# Antibody Fv designs against a Burkholderiaceae helix-turn-helix domain-containing protein

Target sequence: MALEPEQAVGEVLRSLRRRKGLPQEALAHAADMERNYVSLIELGRHSPSVRVIWKICAALEVTPSAFLAAAEARLGEHAKRTSASD

Starting heavy and light chains, each numbered sequentially: VH: EVQLVESGPALVKPTQTLTLTCSFSGFSLGSGISNVSWIRQPPGKALEWLALIIHSKIFTYITYSSSLKTRLTISKDTSKSQVVLTMTNMDPVDTATYYCARGESLSEDDDAVIHLWGRGTLVTVSS VL: QPVLTQPPSASGTPGQRVTISCSGSSSIIEDYDISWYQQVPGTAPKLLIYGNSNRASGVPDRFSGSKSATSASLAISGLQSEDEADYYCAARDDNVKGLYVFGGGTKLTVL

Predicted complex (target, then binder):
Amino acid sequence: MALEPEQAVGEVLRSLRRRKGLPQEALAHAADMERNYVSLIELGRHSPSVRVIWKICAALEVTPSAFLAAAEARLGEHAKRTSASD
Amino acid sequence: EVQLVESGPALVKPTQTLTLTCSFSGFSLGSGISNVSWIRQPPGKALEWLALIIHSKIFTYITYSSSLKTRLTISKDTSKSQVVLTMTNMDPVDTATYYCARGESLSEDDDAVIHLWGRGTLVTVSS
Amino acid sequence: QPVLTQPPSASGTPGQRVTISCSGSSSIIEDYDISWYQQVPGTAPKLLIYGNSNRASGVPDRFSGSKSATSASLAISGLQSEDEADYYCAARDDNVKGLYVFGGGTKLTVL
Repeated sequence: MALEPEQAVGEVLRSLRRRKGLPQEALAHAADMERNYVSLIELGRHSPSVRVIWKICAALEVTPSAFLAAAEARLGEHAKRTSASD
Repeated sequence: EVQLVESGPALVKPTQTLTLTCSFSGFSLGSGISNVSWIRQPPGKALEWLALIIHSKIFTYITYSSSLKTRLTISKDTSKSQVVLTMTNMDPVDTATYYCARGESLSEDDDAVIHLWGRGTLVTVSS
Repeated sequence: QPVLTQPPSASGTPGQRVTISCSGSSSIIEDYDISWYQQVPGTAPKLLIYGNSNRASGVPDRFSGSKSATSASLAISGLQSEDEADYYCAARDDNVKGLYVFGGGTKLTVL
């Protein structure tokens, strides 16, 4: 099954948040949003706006370009794994 | 090299307020996201987590043990690389070794864990 | 506040395999990673296992962790006398508020 862009973004968000040791509520507080909204993004159930990506990246102390590059990398790695049979 | 050192009184009288300081070297509260907890252990008893402070240049997030939150205050002093815990209305049952510790994630897929511990400081609450 | 329950004690002889359990509500065990700490008497705790089953740096292969839907386990194979210590499981609700919970601890005696 293909990994969708919003799923890749959600995986990167969860990974970076956990690497920084932040609970969802701490990230939500830092980014001035609700914890449930952070949860929906991480689950790939919401496609965040450009403004939301900037706010999240500021809270995580990463650049939006690095954030999105990580999402592209996950999409590429997933494609390699799903095509490796036969 | 990263080190944490607890300091505070060894003896406190009942009803008094305890103030404990955790001092760091090798990292700073203002140089990125930091994650510091206080944990205590009564003699011969289990570890009990007390409080968490997460601090960065743009935000501070604090949470407390729900059973003790009315008695606890945690704060940071980034100018001194210190975290301070205050606990009001001390009672003999609060006699314990108090630890400060740094939380960190050891991989991108796992919860943060308490990896670096101070040596602890024994606080006795007695008349 | 969430509760993690451990047996208060465990014992074994050198060379045996012992298992220490950690139980709680299914929401705690299922939803959160379990970590394990060793505390030799008179010292600060030391991290053994994180992420349910990953050994911390320097921890011998004879320590292993696992998790099911309702419980987590620490196993020690090839038991040695220096393994005599207190062992704590812990969980943190990283997906919510970051509340951290320790189990009650298990005193392991090596006979």

Every structure and binding outcome here is a computed prediction, not a measurement.

## Heavy tyrosine 61 to histidine, heavy aspartate 111 to isoleucine

Compared with the starting design, our current lead, this variant is predicted to bind far worse. In the lead, heavy Tyr61 in CDR-H2 rests against target Glu25 and Ala26, while heavy Asp111 in CDR-H3 forms a salt bridge with target Arg18. Histidine offers a smaller ring and isoleucine has no charge. Either could matter, but the variant has no reliable pose to inspect.

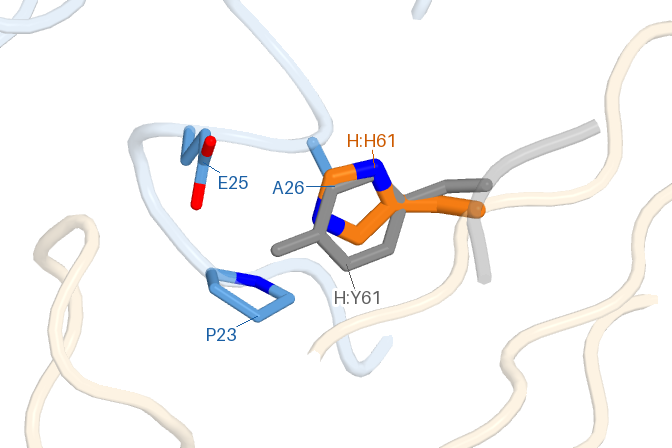
Heavy tyrosine 61 to histidine, with the old side chain gray, the new one orange and target Pro23, Glu25 and Ala26 blue. These views use one predicted model apiece and draw its polar contacts as dashes; only those that persist from model to model count as bonds in the text.

## Heavy aspartate 111 to tyrosine, light glycine 98 to asparagine

This pair is expected to weaken the complex greatly. Tyrosine removes the charge facing target Arg18, and asparagine adds bulk where light Gly98 in CDR-L3 grazes target Pro23. The binder's placement becomes uncertain, so lost charge pairing and crowding are only possible explanations.

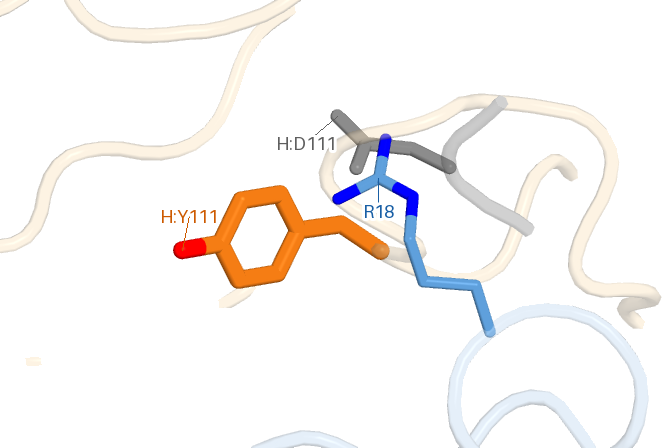
Heavy aspartate 111 to tyrosine near target Arg18, with the variant overlaid on the earlier pose.

## Heavy phenylalanine 59 to glycine, heavy glutamate 108 to aspartate

This design is predicted to lose much of its affinity. Heavy Phe59 in CDR-H2 covers target Leu22 and Ala30, whereas heavy Glu108 in CDR-H3 only brushes target Ser15 and Arg19. No dependable pose emerges. Stripping a ring from a nonpolar patch seems costlier than shortening a peripheral acid, though the two are not tested separately.

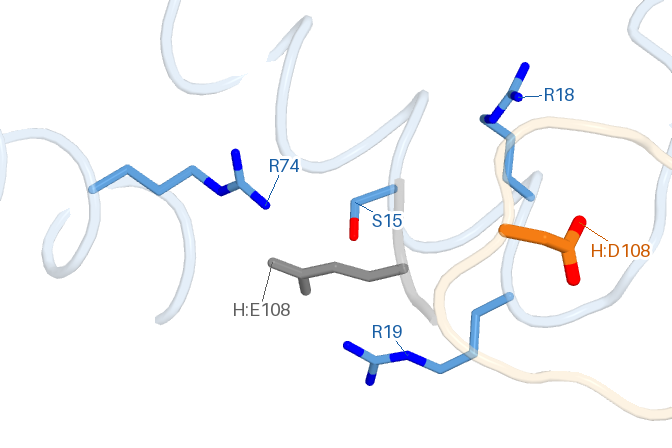
Heavy glutamate 108 to aspartate near target Ser15, Arg18 and Arg19, with the variant overlaid on the earlier pose.

## Heavy isoleucine 33 to leucine, heavy tyrosine 61 to phenylalanine

With these substitutions, the current lead is expected to remain the better binder. Heavy Ile33 in CDR-H1 nestles among target Lys20, Leu22, Leu60 and Glu61, and leucine branches differently. Phenylalanine removes heavy Tyr61's hydroxyl beside target Glu25. The new pose is uncertain, but the result suggests that even conservative substitutions can disturb this fit.

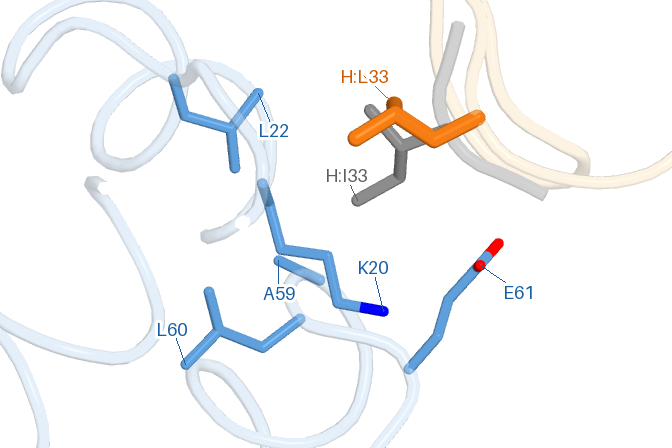
Heavy isoleucine 33 to leucine among target Lys20, Leu22, Leu60 and Glu61.

## Heavy aspartate 109 to asparagine, heavy aspartate 111 to glutamate

With this pair, the modelled complex forms more readily. Heavy Glu111 preserves the packing and salt bridge with target Arg18, while heavy Asn109 brushes target Arg19 where aspartate had no steady contact. Glutamate's longer reach may suit the arginine, although either substitution could be responsible. Both are carried forward into the current lead.

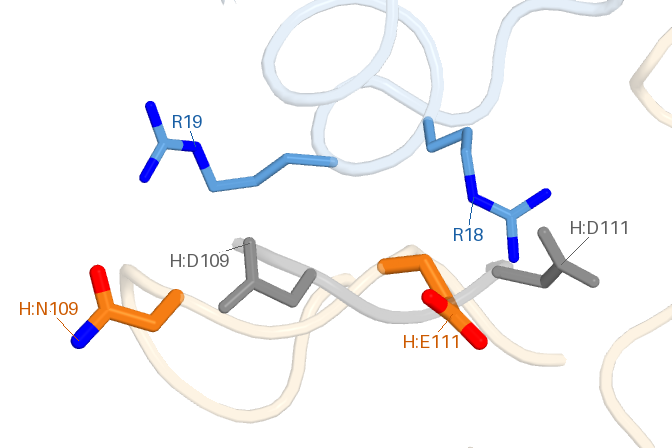
Heavy aspartate 111 to glutamate and aspartate 109 to asparagine near target Arg18 and Arg19, with the old binder overlaid on the new pose.

## Heavy isoleucine 54 to serine, heavy glutamate 111 to histidine

Swapped into the current lead, these substitutions severely impair predicted binding. Heavy Ile54 in CDR-H2 sits against target Leu22 and Pro23, nonpolar surface that a small, polar serine would cover poorly. Histidine also gives up the negative charge beside target Arg18. Both are plausible causes, and no trustworthy pose is available to distinguish them.

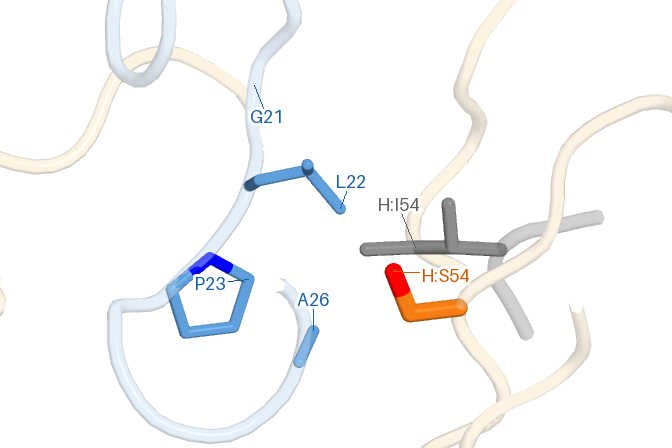
Heavy isoleucine 54 to serine beside target Leu22 and Pro23.

## Heavy asparagine 35 to alanine, heavy isoleucine 58 to tyrosine, light asparagine 95 to glycine

This variant's computed binding is worse than the current lead's. Heavy Ala35 loses the hydrogen bond to the backbone of target Gly21. Light Gly95 in CDR-L3 loses those to target Arg14 and Arg17, merely skimming Arg35. Heavy Tyr58 keeps target Ala58 but trades Ala59 for Glu61, which also gains a hydrogen bond from heavy Ser56. Those additions apparently cannot replace what the two asparagines provide.

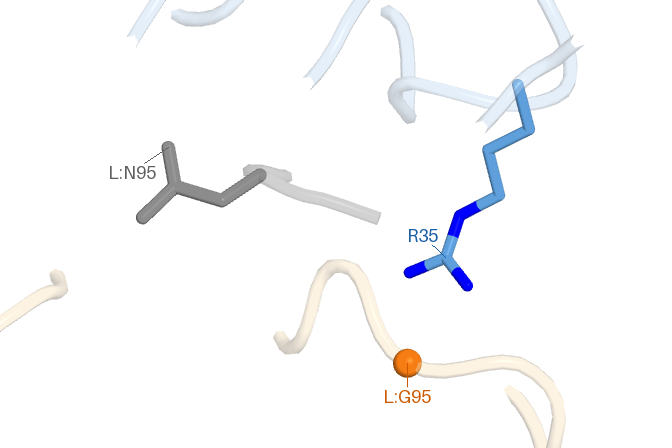
Light asparagine 95 to glycine near target Arg35, with the old binder overlaid on the new pose.

## Heavy isoleucine 58 to glutamate, light aspartate 33 to glutamine, light lysine 97 to arginine

These substitutions are expected to weaken the complex. Heavy Glu58 gives up isoleucine's packing on target Ala58 and Ala59, light Gln33 loses the salt bridge to target Arg18, and light Arg97 only grazes target Pro23 and Glu25 where lysine lay against Glu25. Heavy Glu108 settles onto target Arg19, but heavy Ile33 and Asn35 lose contact with target Leu60 and Gly21, respectively. The loosening appears widespread.

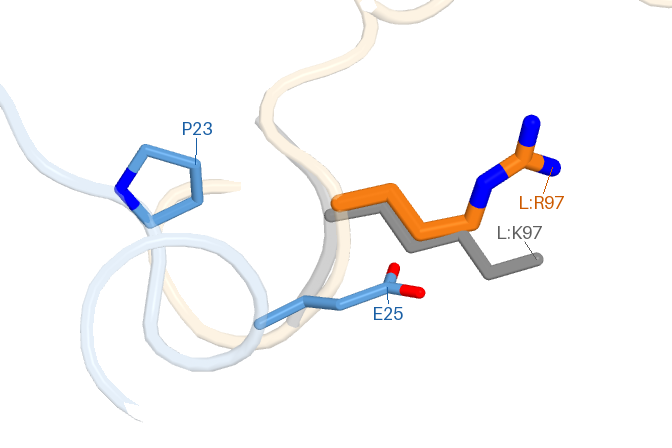
Light lysine 97 to arginine beside target Pro23 and Glu25.

## Light aspartate 31 to asparagine, light aspartate 94 to glutamate

This design is predicted to lose affinity. Light Asn31 in CDR-L1 makes only glancing contact with target Arg14 and Arg18. Light Glu94 replaces a backbone hydrogen bond to target Arg17 with a salt bridge and reaches Pro23 and Gln24. However, light Val96 loses its backbone hydrogen bonds with target Gln24 and Glu25, and heavy Ile33 leaves target Leu60. A new salt bridge may not repay disrupted backbone pairing.

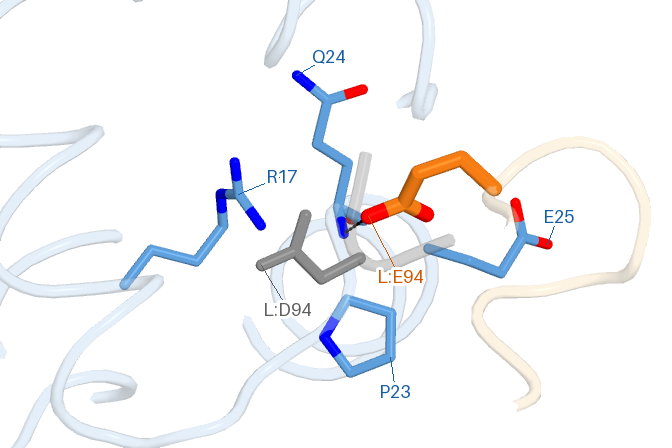
Light aspartate 94 to glutamate near target Arg17, Pro23 and Gln24, with the old binder overlaid on the new pose.

## Heavy glycine 103 to alanine

With this substitution, the design is expected to outperform the current lead. Neither residue at this CDR-H3 position steadily touches the target, but heavy Phe59 gains packing against target His29. Alanine restricts the backbone more than glycine and may steady the loop, an indirect effect the contacts cannot establish. Heavy Ala103 joins the current lead.

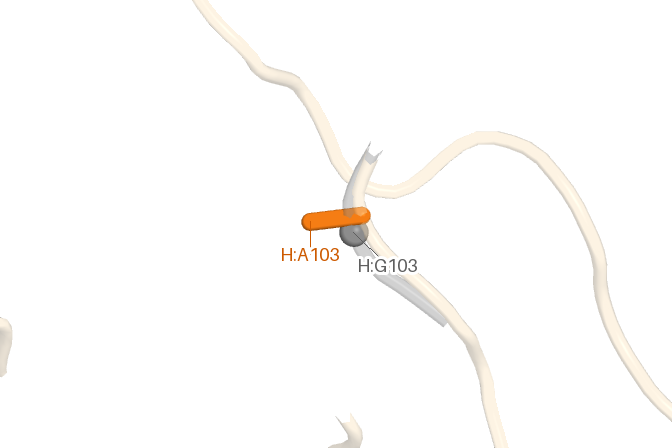
Heavy glycine 103 to alanine, with no target residue close enough to draw.

## Heavy glycine 32 to alanine, light asparagine 95 to glutamine

With this pair, the modelled complex forms less readily. Heavy Ala32, like glycine, only skims target Glu61. Light Gln95 keeps the backbone pairing with target Gln24 but loses the hydrogen bond to Arg14, perhaps because its longer side chain misplaces the amide. Heavy Phe59 also slips off target His29.

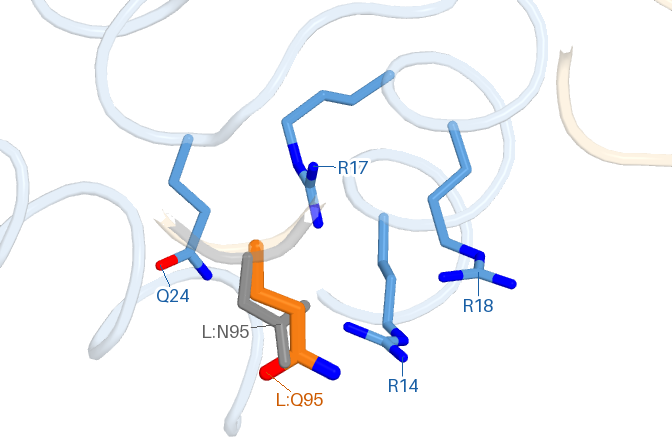
Light asparagine 95 to glutamine near target Arg14, Arg17, Arg18 and Gln24.

## Light arginine 92 to glutamine

This substitution leaves predicted binding about the same. Light Arg92 in CDR-L3 brushes target Gly21, and glutamine brushes Pro23 instead. Light Asn95 gains a backbone hydrogen bond to target Arg35, while heavy Tyr61 and light Lys97 lose packing with target Pro23 and Glu25, respectively. The arginine seems dispensable here, but the current lead is retained.

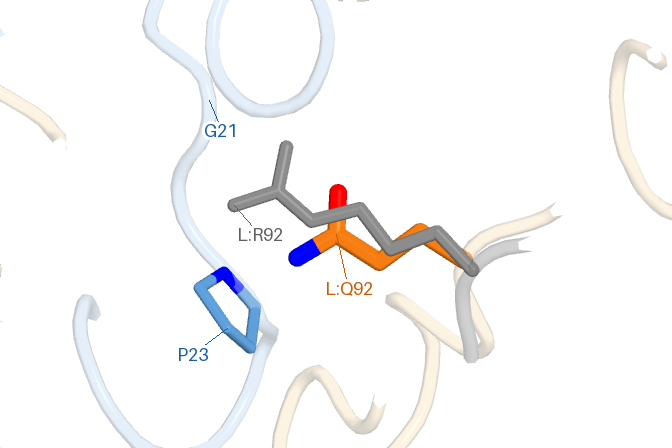
Light arginine 92 to glutamine near target Gly21 and Pro23.

## Heavy glycine 32 to threonine, heavy threonine 60 to glutamate, heavy aspartate 110 to serine

This variant's computed binding roughly equals the current lead's. Heavy positions 32 and 110 still just graze target Glu61 and Arg19, respectively. Heavy position 60 hydrogen-bonds to target His29 through its backbone, which glutamate preserves. Although heavy Phe59 loses His29, these side chains seem to contribute little. None is carried forward.

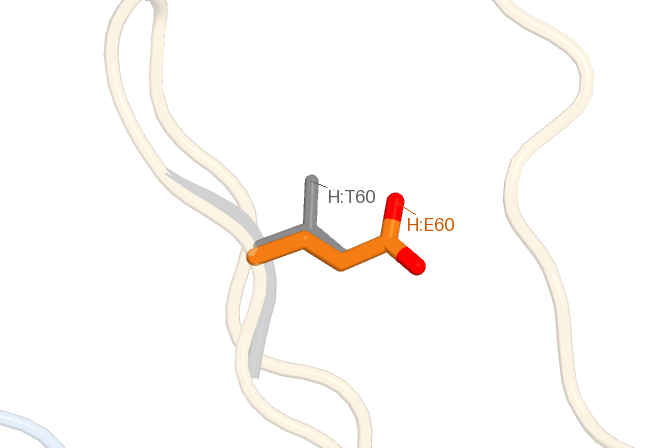
Heavy threonine 60 to glutamate, with no target residue close enough to draw.

## Heavy threonine 60 to tryptophan, light arginine 92 to glutamine, light aspartate 94 to arginine

Together these are expected to weaken the complex greatly. Heavy Trp60 keeps the backbone bond to target His29, though heavy Phe59 loses that residue. Light Gln92 makes no steady contact. Light Arg94 retains the backbone bond to target Arg17 but presses a positive charge against Arg18. Since Gln92 alone is neutral, suspicion falls on this charge reversal or on tryptophan's bulk.

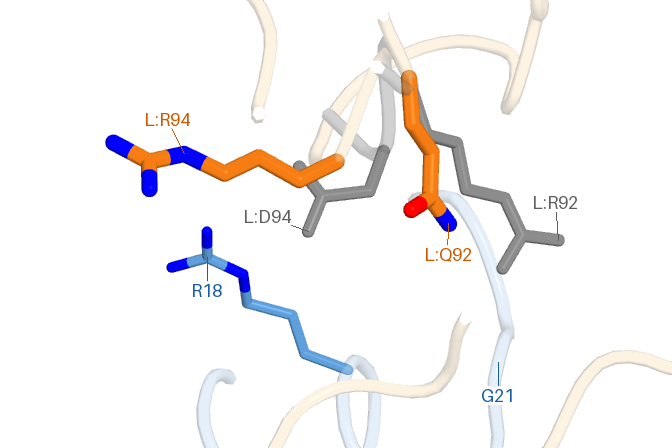
Light aspartate 94 to arginine and arginine 92 to glutamine near target Arg18 and Gly21.

## Heavy serine 56 to glutamate, heavy serine 105 to arginine, light aspartate 33 to asparagine

This design is predicted to suffer a large loss of affinity. Heavy Ser56 lies near target Glu61 and heavy Ser105 against target Arg19, so both replacements could bring like charges together. Light Asn33 also lacks the charge that pairs with target Arg18. Electrostatics is a reasonable explanation, but the pose is too uncertain to check it.

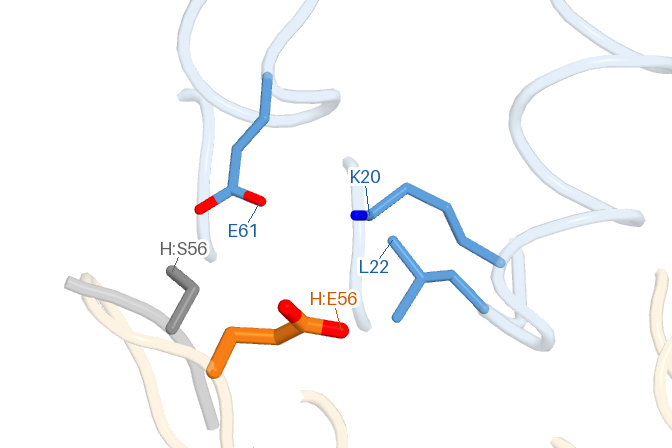
Heavy serine 56 to glutamate near target Lys20, Leu22 and Glu61.

## Heavy isoleucine 54 to aspartate, light aspartate 94 to asparagine

Against this pair, the current lead is expected to be by far the better binder. Aspartate would put a charge where heavy Ile54 meets target Leu22, a costly thing to bury. Light Asp94 bonds to target Arg17 through its backbone, which asparagine could preserve. With no reliable pose, heavy position 54 is only the likelier culprit, in keeping with the earlier serine design.

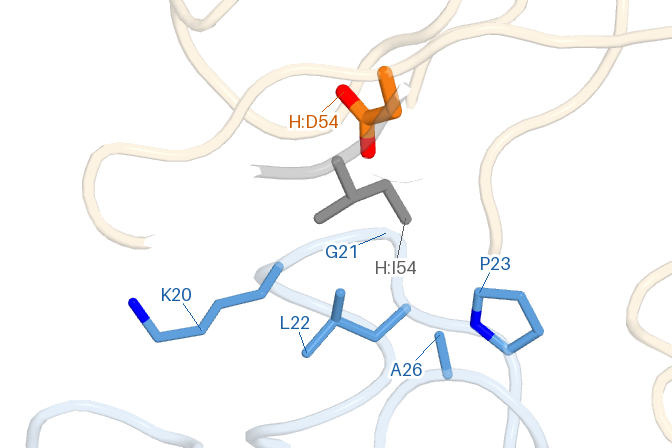
Heavy isoleucine 54 to aspartate near target Gly21, Leu22 and Pro23.

## Heavy glycine 32 to serine, light tyrosine 32 to arginine, light asparagine 95 to aspartate

With these substitutions, the modelled complex forms more readily. Heavy Ser32 still only brushes target Glu61. Light Asp95 keeps the backbone pairing with target Gln24 and replaces a hydrogen bond to Arg14 with salt bridges to Arg14, Arg17 and Arg18, despite lying near the like-charged target Glu42. Light Arg32 lies against target Arg18, also a like charge, where tyrosine had no steady contact.

Target Arg18 changes partners, losing its salt bridges with heavy Glu111 and light Asp33 and gaining one with light Asp31. Light Lys97 now forms a salt bridge with target Glu25. A short acid among arginines is an appealing explanation, but no design isolates it. All three substitutions enter the current lead.

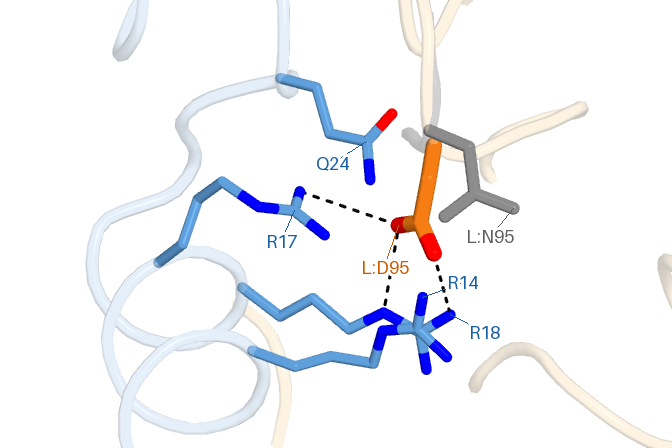
Light asparagine 95 to aspartate among target Arg14, Arg17, Arg18 and Gln24.

## Light arginine 32 to histidine, light arginine 92 to glutamine

Swapped into the current lead, this pair impairs predicted binding. Neither new residue steadily touches the target. Heavy Glu111 and light Asp33 regain their salt bridges to target Arg18, and light Asp94 its backbone bond to Arg17. Yet heavy Ile33, Phe59 and Tyr61 lose packing with target Leu22, His29 and Pro23, respectively. Because Gln92 is neutral in the previous lead, light Arg32 may be helping to position the binder despite its charge.

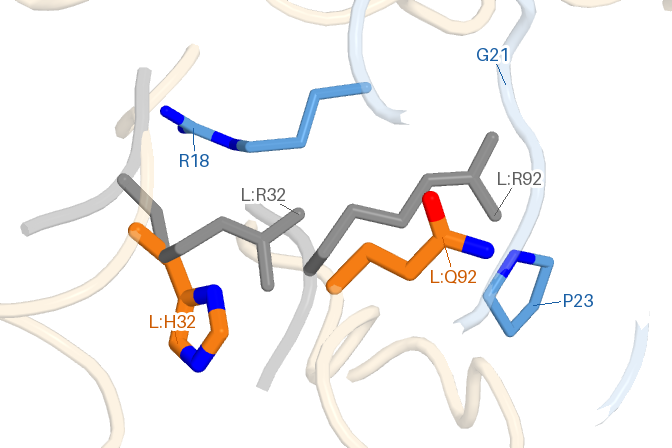
Light arginine 32 to histidine and arginine 92 to glutamine near target Arg18, Gly21 and Pro23.

## The best design

The best design carries heavy Ser32, Ala103, Asn109 and Glu111 with light Arg32 and Asp95. It is predicted to bind far better than the starting design, with a confidently modelled interface.

Its sequence: VH: EVQLVESGPALVKPTQTLTLTCSFSGFSLGSSISNVSWIRQPPGKALEWLALIIHSKIFTYITYSSSLKTRLTISKDTSKSQVVLTMTNMDPVDTATYYCARAESLSENDEAVIHLWGRGTLVTVSS VL: QPVLTQPPSASGTPGQRVTISCSGSSSIIEDRDISWYQQVPGTAPKLLIYGNSNRASGVPDRFSGSKSATSASLAISGLQSEDEADYYCAARDDDVKGLYVFGGGTKLTVL

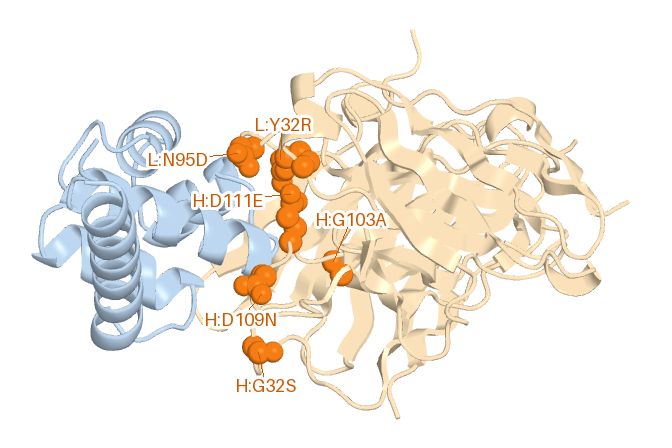
The final complex, with the target pale blue, the binder pale orange and side chains that differ from the start as orange spheres.

## What this target wants from a binder

Since most substitutions come in groups, preferences at single positions are inferences. The predictions favor acids facing target Arg14, Arg17 and Arg18, particularly aspartate at light 95, supported by light Asp31. Heavy 111 fares best as an acid, although its salt bridge is absent from the final model.

Around the target's Gly21 to Pro23 loop and the neighboring helices, they favor nonpolar packing from heavy Ile33, Ile54, Ile58 and Phe59. They also favor heavy Asn35 bonding to the Gly21 backbone, heavy Tyr61 and light Lys97 engaging target Glu25, and light Val96 pairing with the backbone of target Gln24 and Glu25. Away from the contacts, alanine is preferred to glycine at heavy 103.

The predictions discourage small or polar replacements against target Leu22, replacing light Asp94, and trading backbone pairing or packing for extra salt bridges. Like charges are generally best kept apart, though light Arg32 shows that the modelled fit as a whole can accommodate an exception.